The binder, a nanobody, covers a patch of strands, loops and helices where acidic side chains lie beside a small aromatic cluster. This surface belongs to an RNA-binding S4 domain-containing protein from Gammaproteobacteria.

Target sequence: MAESVRLDRWLWAARFFKTRRLAVDAIKGGKVDVDGVRAKPARAVRAGNRLLIRKGPQTFEVDVEGLAEQRGPAPQAEALYTETDASVRA

Starting nanobody: EVQLVESGGGLVQPGGSLRLSCAASDYTLSDYNVGWYRQAPGKGREFVAAIVSKDITNYADSVKGRFTISRDNSKNTVYLQMNSLRAEDTAVYYCAARRGGLGSRRYWGQGTQVTVSS

A model of the two together, with the target as the first chain:
């Protein structure tokens, strides 16, 4: 497993976006912050990073717990992150 | 009501080992994603390791190769085997359980202290 993964690929693998193109568009549109900073699609993501992801009317805050370069079934995607308690309450 | 109980903490010398246990009294842990988190004095709670589904495991970079998370369904228990302990591993360790991904509440244990000191 790689020590980091591009943000656009991670978001696709974690199933936040159906395609990598949609992930890229969201990042370029300012919808994704990494550790409090607006990110670029190639931003390296590592375990321990905190992401803020804006999807339509919803905003999710998640901690990165795993990395993947490929998109697998939902349980594998769920293994890549945990939503913060604050985000779950919102 | 979900209740988790951590055990196995203590004082160990650098290079030593401990095994932490996370057990539940009222539900089947194999139905949950279970993780270990730790909090040192004056710091935020940080991810250590998780076991998701049957056998998917993830580790923080700082513990890879030294810590192993495992699940024993016959005992309804999740373990964290901690080897080659270092002073920076000193923290209160918490287990937490959640179902699914987004929108799922995490249920936290009360924590167990691990101290790595001479």
């Amino acid at each position: 497993m790689a020590e980091s993964v591009r943000l656009d690929r991670w978001l696709w693998a974690a199933r936040f976006f159906k395609t990598r193109r949609l992930a890229v568009d969201a990042i370029k549109g300012g919808k994704v912050d990494v550790d409090g900073v607006r990110a670029k699609p190639a931003r390296a993501v590592r375990a321990g990073n905190r992401l803020l992801i804006r999807k339509g009317p919803q905003t999710f805050e998640v901690d990165v717990e795993g990395l993947a370069e490929q998109r697998g079934p939902a349980p594998q995607a769920e293994a890549l992150y945990t939503e913060t308690d604050a985000s779950v309450r919102a | 009501e979900v209740q988790l109980v951590e055990s196995g903490g203590g004082l160990v010398q650098p290079g030593g080992s401990l095994r932490l246990s996370c057990a539940a009294s009222d539900y089947t842990l194999s139905d949950y994603n279970v993780g270990w988190y730790r909090q040192a004095p004056g710091k935020g709670r940080e991810f250590v390791a998780a076991i998701v589904s049957k056998d998917i495991t993830n580790y923080a970079d700082s513990v890879k190769g030294r810590f192993t998370i495992s699940r024993d369904n016959s005992k309804n228990t999740v373990y964290l085997q901690m080897n080659s302990l270092r002073a920076e591993d000193t923290a209160v360790y918490y287990c937490a359980a959640r179902r699914g991904g987004l929108g799922s509440r995490r249920y936290w244990g009360q924590g167990t202290q691990v101290t790595v000191s001479s």

All structures and binding changes here are computed predictions, not measurements. Residues are numbered sequentially along each chain, without an antibody numbering scheme.

Trial 1 makes two changes in the binder's CDR3, R98Q and G100R. R98 hydrogen-bonds to target T82 and the backbone of E78 and Y81, while G100 grazes E78. The predicted outcome is a large loss of binding. No reliable pose emerges; losing the arginine's bonds may be responsible, but G100R could contribute.

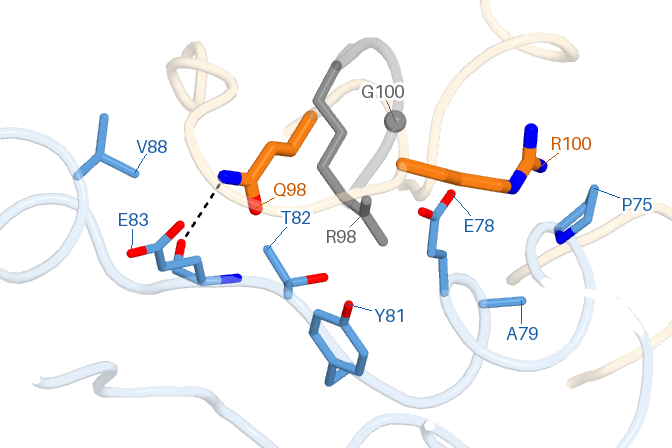
R98Q and G100R near target E78, Y81 and T82, with old side chains gray, new ones orange and target residues blue. Here and below, any dashes link polar atoms that lie close in one sampled model; the text goes by what most predictions agree on, which may be fewer bonds.

Trial 2 tests N58T in CDR2, where the asparagine rests against target E65 and G66 and hydrogen-bonds to the A79 backbone. This variant is predicted to bind worse than the start. Threonine touches A79 but loses the bond and both other contacts, perhaps because its polar group has less reach.

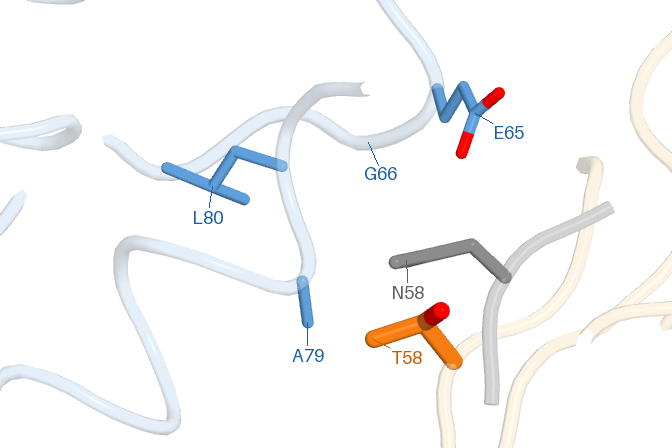
N58T beside target E65, G66 and A79.

Trial 3 combines G103L and R105I in CDR3. The G103 backbone hydrogen-bonds to target E83, and R105 brushes V88. The modelled grip loosens sharply. Without a dependable structure, neither change can be singled out.

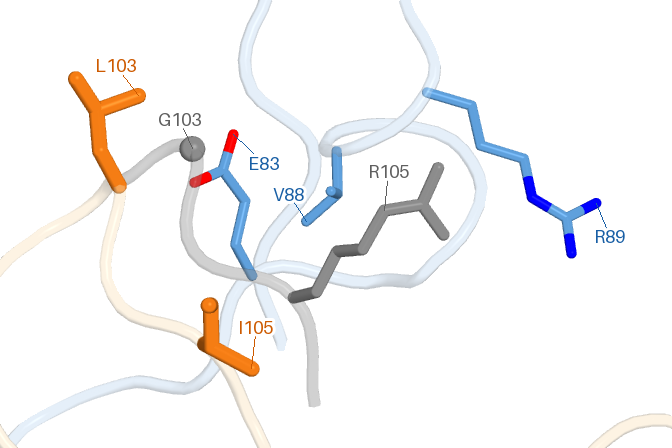
G103L and R105I near target E83 and V88.

Trial 4 pairs S30R, at a CDR1 position with no steady target contact, with G103R, replacing the glycine bonded to target E83. Predicted binding goes up. R103 keeps that backbone bond, adds a salt bridge to E83, lies against F60, and hydrogen-bonds to S87 and the backbone of T59 and S87. R30 still makes no steady contact, so R103 is the likelier cause, though it is not tested alone. Both changes enter the working design, the best so far.

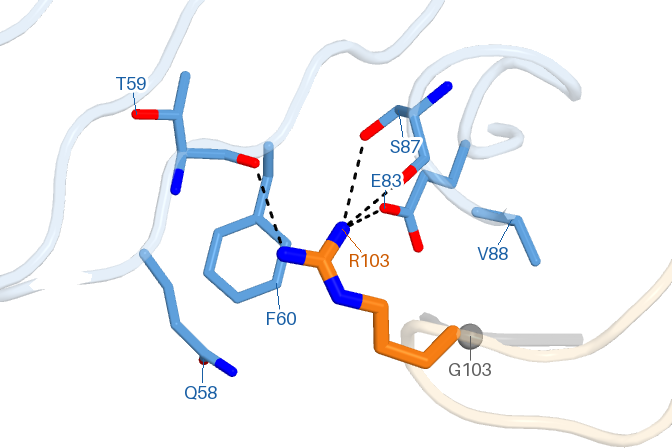
G103R among target T59, F60, E83 and S87.

Trial 5 introduces N58V and, in CDR3, R106F. N58 now hydrogen-bonds to the backbone of target E65 and A79, while R106 touches T82 and forms a salt bridge with D85. The result is a large predicted loss against the working design. The pose is uncertain, but neither hydrophobic side chain could supply those polar bonds.

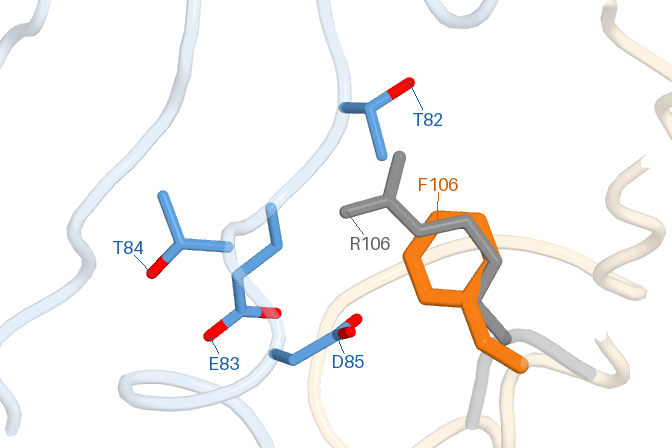
R106F laid onto the earlier pose, near target T82 and D85.

Trial 6 joins Y59F, at a CDR2 position lacking steady target contact, to G100S, at the glycine that skims target E78. This variant is expected to bind better. S100 settles against E78; elsewhere, binder R98 gains a salt bridge to E78 and binder K54 meets target P75. A closer fit along this helix may explain the gain, although the two effects are not separated. Both changes are carried forward.

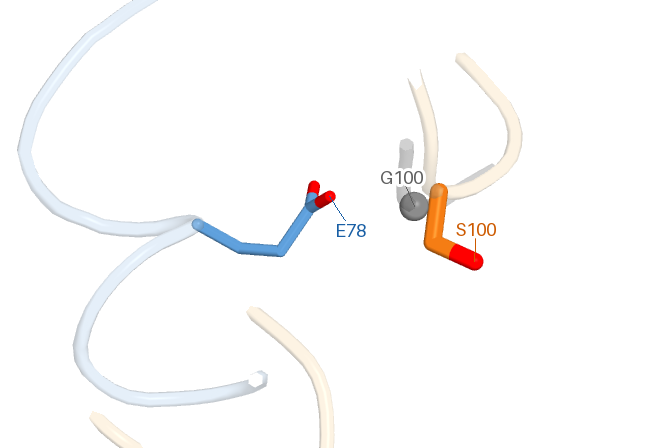
G100S beside target E78.

Trial 7 combines N58T with G101L in CDR3. N58 bonds to the backbone of target E65 and A79, and the G101 backbone bonds to E78. The computed grip loosens greatly, and no trustworthy pose remains. N58T was already unfavorable alone, and leucine may also restrict a loop shape that glycine allows.

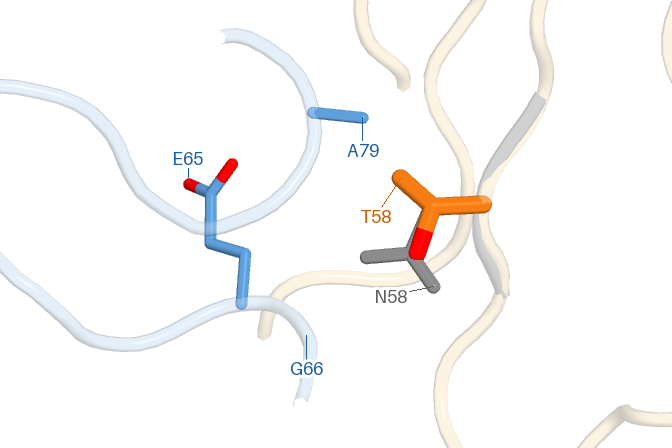
N58T laid onto the earlier pose, near target E65, G66 and A79.

Trial 8 makes S53D in CDR2 and R103I. S53 lightly touches target P75, while R103 engages T59, F60, E83 and S87. Predicted binding drops steeply. The complex cannot be placed reliably, but isoleucine lacks arginine's charge and polar tip, and aspartate may be repelled by this acidic surface.

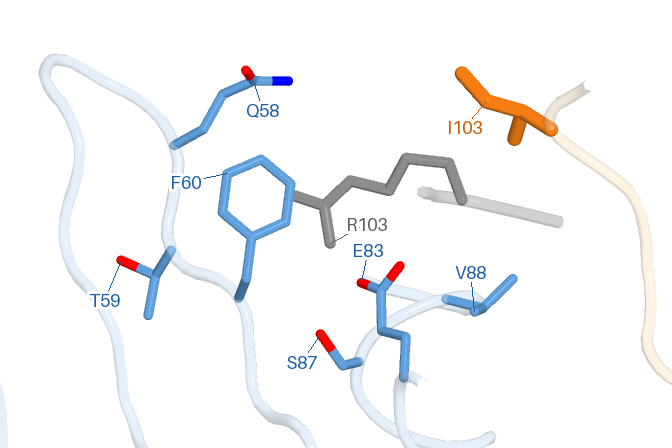
R103I laid onto the earlier pose, among target T59, F60, E83 and S87.

Trial 9 tests S53F and N58F, replacing the serine near target P75 and the asparagine bonded to the E65 and A79 backbone. The computed outcome is a large loss of binding. There is no dependable pose, though the rings may crowd the interface, and neither can replace an amide's hydrogen bonds.

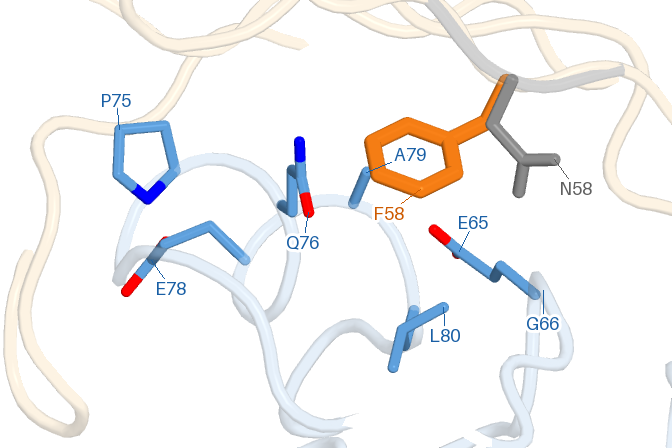
N58F laid onto the earlier pose, with target E65, G66, P75 and A79.

Trial 10 makes the single CDR2 change V52H, where valine rests on target A79. The variant is predicted to bind better. Histidine spans P75, E78 and A79 and hydrogen-bonds to E78, so its broader, polar ring seems to suit this helix. Binder I56 gains contact with A79, and N58 again rests on E65 and G66, although binder N33 and Y37 give up some contacts. V52H joins the working design.

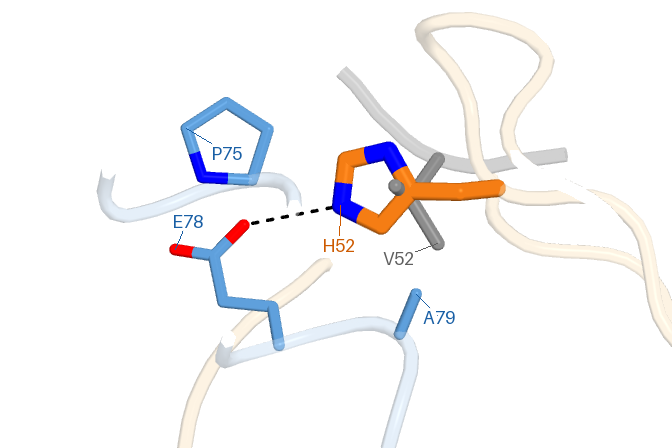
V52H beside target P75, E78 and A79.

Trial 11 tests N58R, replacing the asparagine that lies against target E65 and G66 and bonds to the A79 backbone. The modelled grip weakens sharply, leaving no reliable pose. Arginine may be too long for this spot, even with the negative E65 nearby.

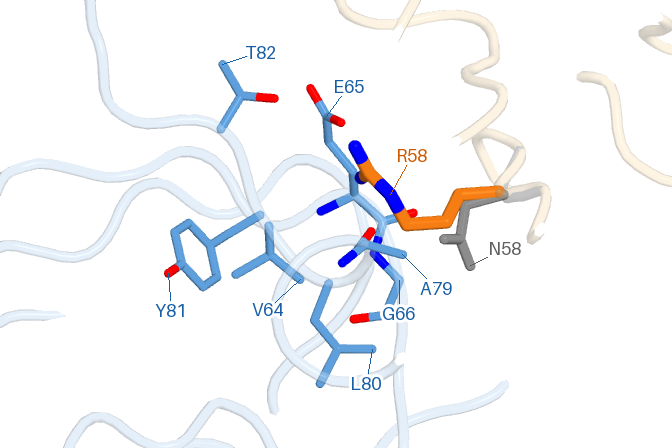
N58R laid onto the earlier pose, near target E65, G66 and A79.

Trial 12 pairs N58K with S104I in CDR3. N58 has those same contacts, and S104 grazes target V88. Predicted binding falls a long way. The pose is again uncertain; lysine plausibly has the same difficulty fitting as arginine, but its effect is not isolated.

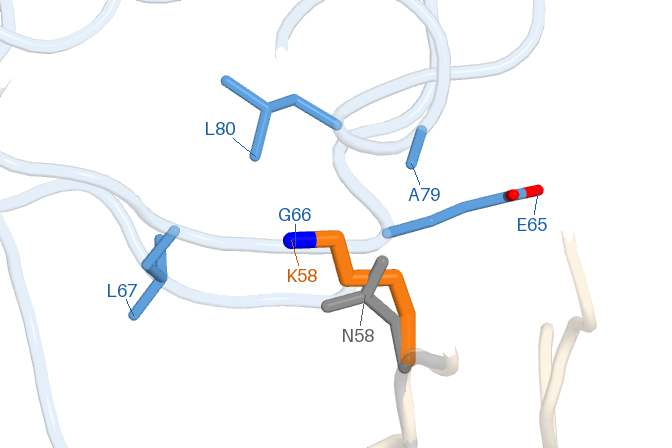
N58K laid onto the earlier pose, near target E65, G66 and A79.

Trial 13 combines the reversion F59Y with R103M. Binder F59 brushes target A47 and E65, while R103 holds target T59, F60, E83 and S87. The outcome is a large predicted loss. Y59 makes the same light contacts, but M103 only skims F60, E83 and V88, and binder R98 shifts toward E83 and D85. Losing the polar network of R103 is the likelier cause, since methionine offers length without charge.

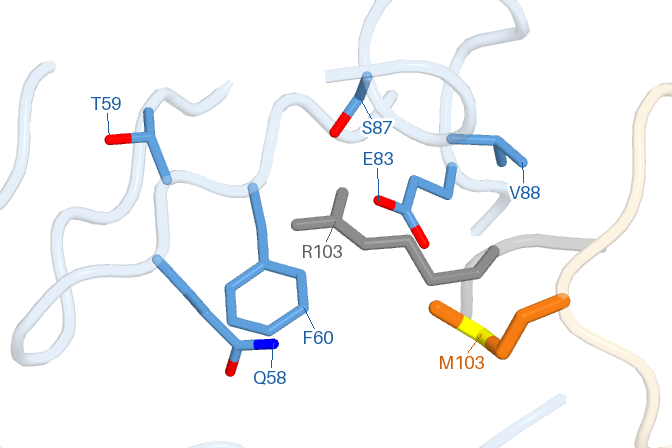
R103M among target F60, E83, S87 and V88.

Trial 14 tests R98K, where arginine lies against target T82 and hydrogen-bonds to it and to the Y81 backbone. This variant is expected to bind far worse. Lysine hardly reaches E78 and T82, and binder L102 loses contact with target F16 and F60. Because the charge is unchanged, arginine's reach and its branched array of hydrogen-bond donors probably matter here.

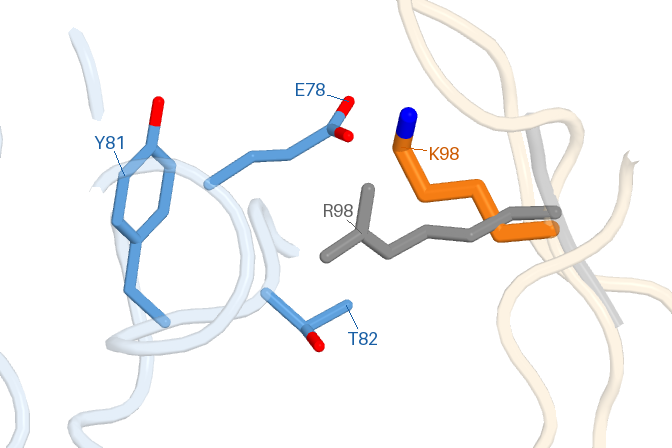
R98K beside target E78, Y81 and T82.

Trial 15 makes L102R and R103Y in CDR3. L102 nestles against target F16, F60, Y81 and E83, while R103 engages T59, F60, E83 and S87. Computed binding goes down sharply. R102 finds no steady contact, and Y103 only brushes E83, V88 and R89. The pair appears to sacrifice both a hydrophobic anchor and a polar network, in unknown shares.

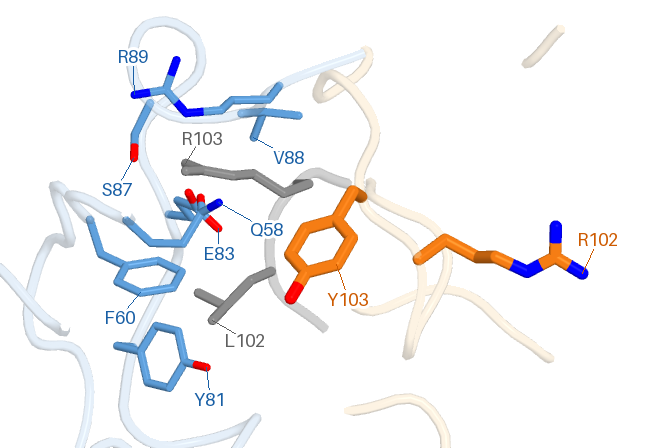
L102R and R103Y near target F60, Y81, E83 and V88.

Trial 16 combines N58S and S104I. N58 touches target E65 and G66 and bonds to the A79 backbone, while S104 just reaches V88. The predicted outcome is a loss of binding. Serine keeps the A79 bond but leaves E65 and G66, I104 remains marginal, and binder R106 no longer presses against D85. The hydrogen bond alone may be insufficient at position 58, although S104I could share the blame.

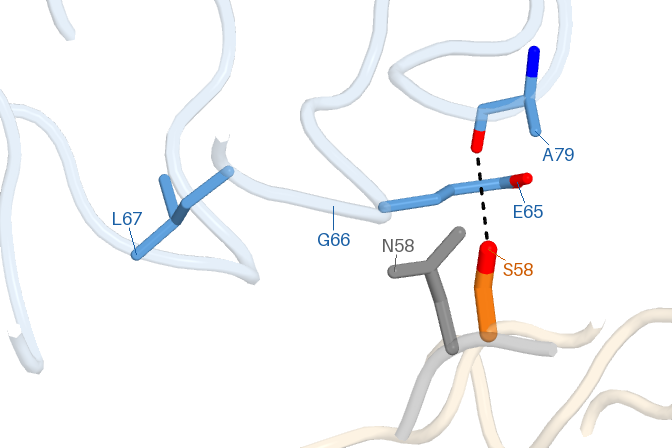
N58S beside target E65, G66 and A79.

The best design overall is the working design from trial 10. It carries S30R, V52H, Y59F, G100S and G103R, has a confidently modelled interface, and is predicted to bind far better than the start.

Final nanobody: EVQLVESGGGLVQPGGSLRLSCAASDYTLRDYNVGWYRQAPGKGREFVAAIHSKDITNFADSVKGRFTISRDNSKNTVYLQMNSLRAEDTAVYYCAARRSGLRSRRYWGQGTQVTVSS

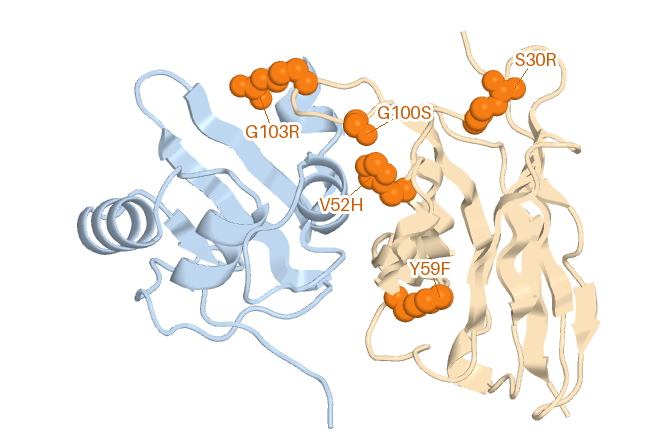
The whole final complex, with the target pale blue, the binder pale orange and side chains that differ from the start as orange spheres.

For this target, the predictions favor a CDR3 that sets a hydrophobic side chain, L102, against target F16, F60 and Y81, with arginines on either side. Binder R98 bonds to Y81 and T82, R103 links T59, E83 and S87, and R106 pairs with D85. The evidence is most direct for R98, since the others were changed only in pairs.

Along the target helix from P75 to A79, the predictions favor a polar ring at binder position 52 and accommodate a small hydrogen-bonding residue at 100. At 58 they favor asparagine, which reaches both the A79 backbone and the E65–G66 loop. Binder framework residues Y37, F47 and W108 add contacts with target E65 and D85, but remain untested. The predictions argue against replacing N58, exchanging R98 even for lysine, or using hydrophobic or aromatic residues at 103. Although the surface is acidic, positive charge seems useful only where the side chain also fits and can form its hydrogen bonds.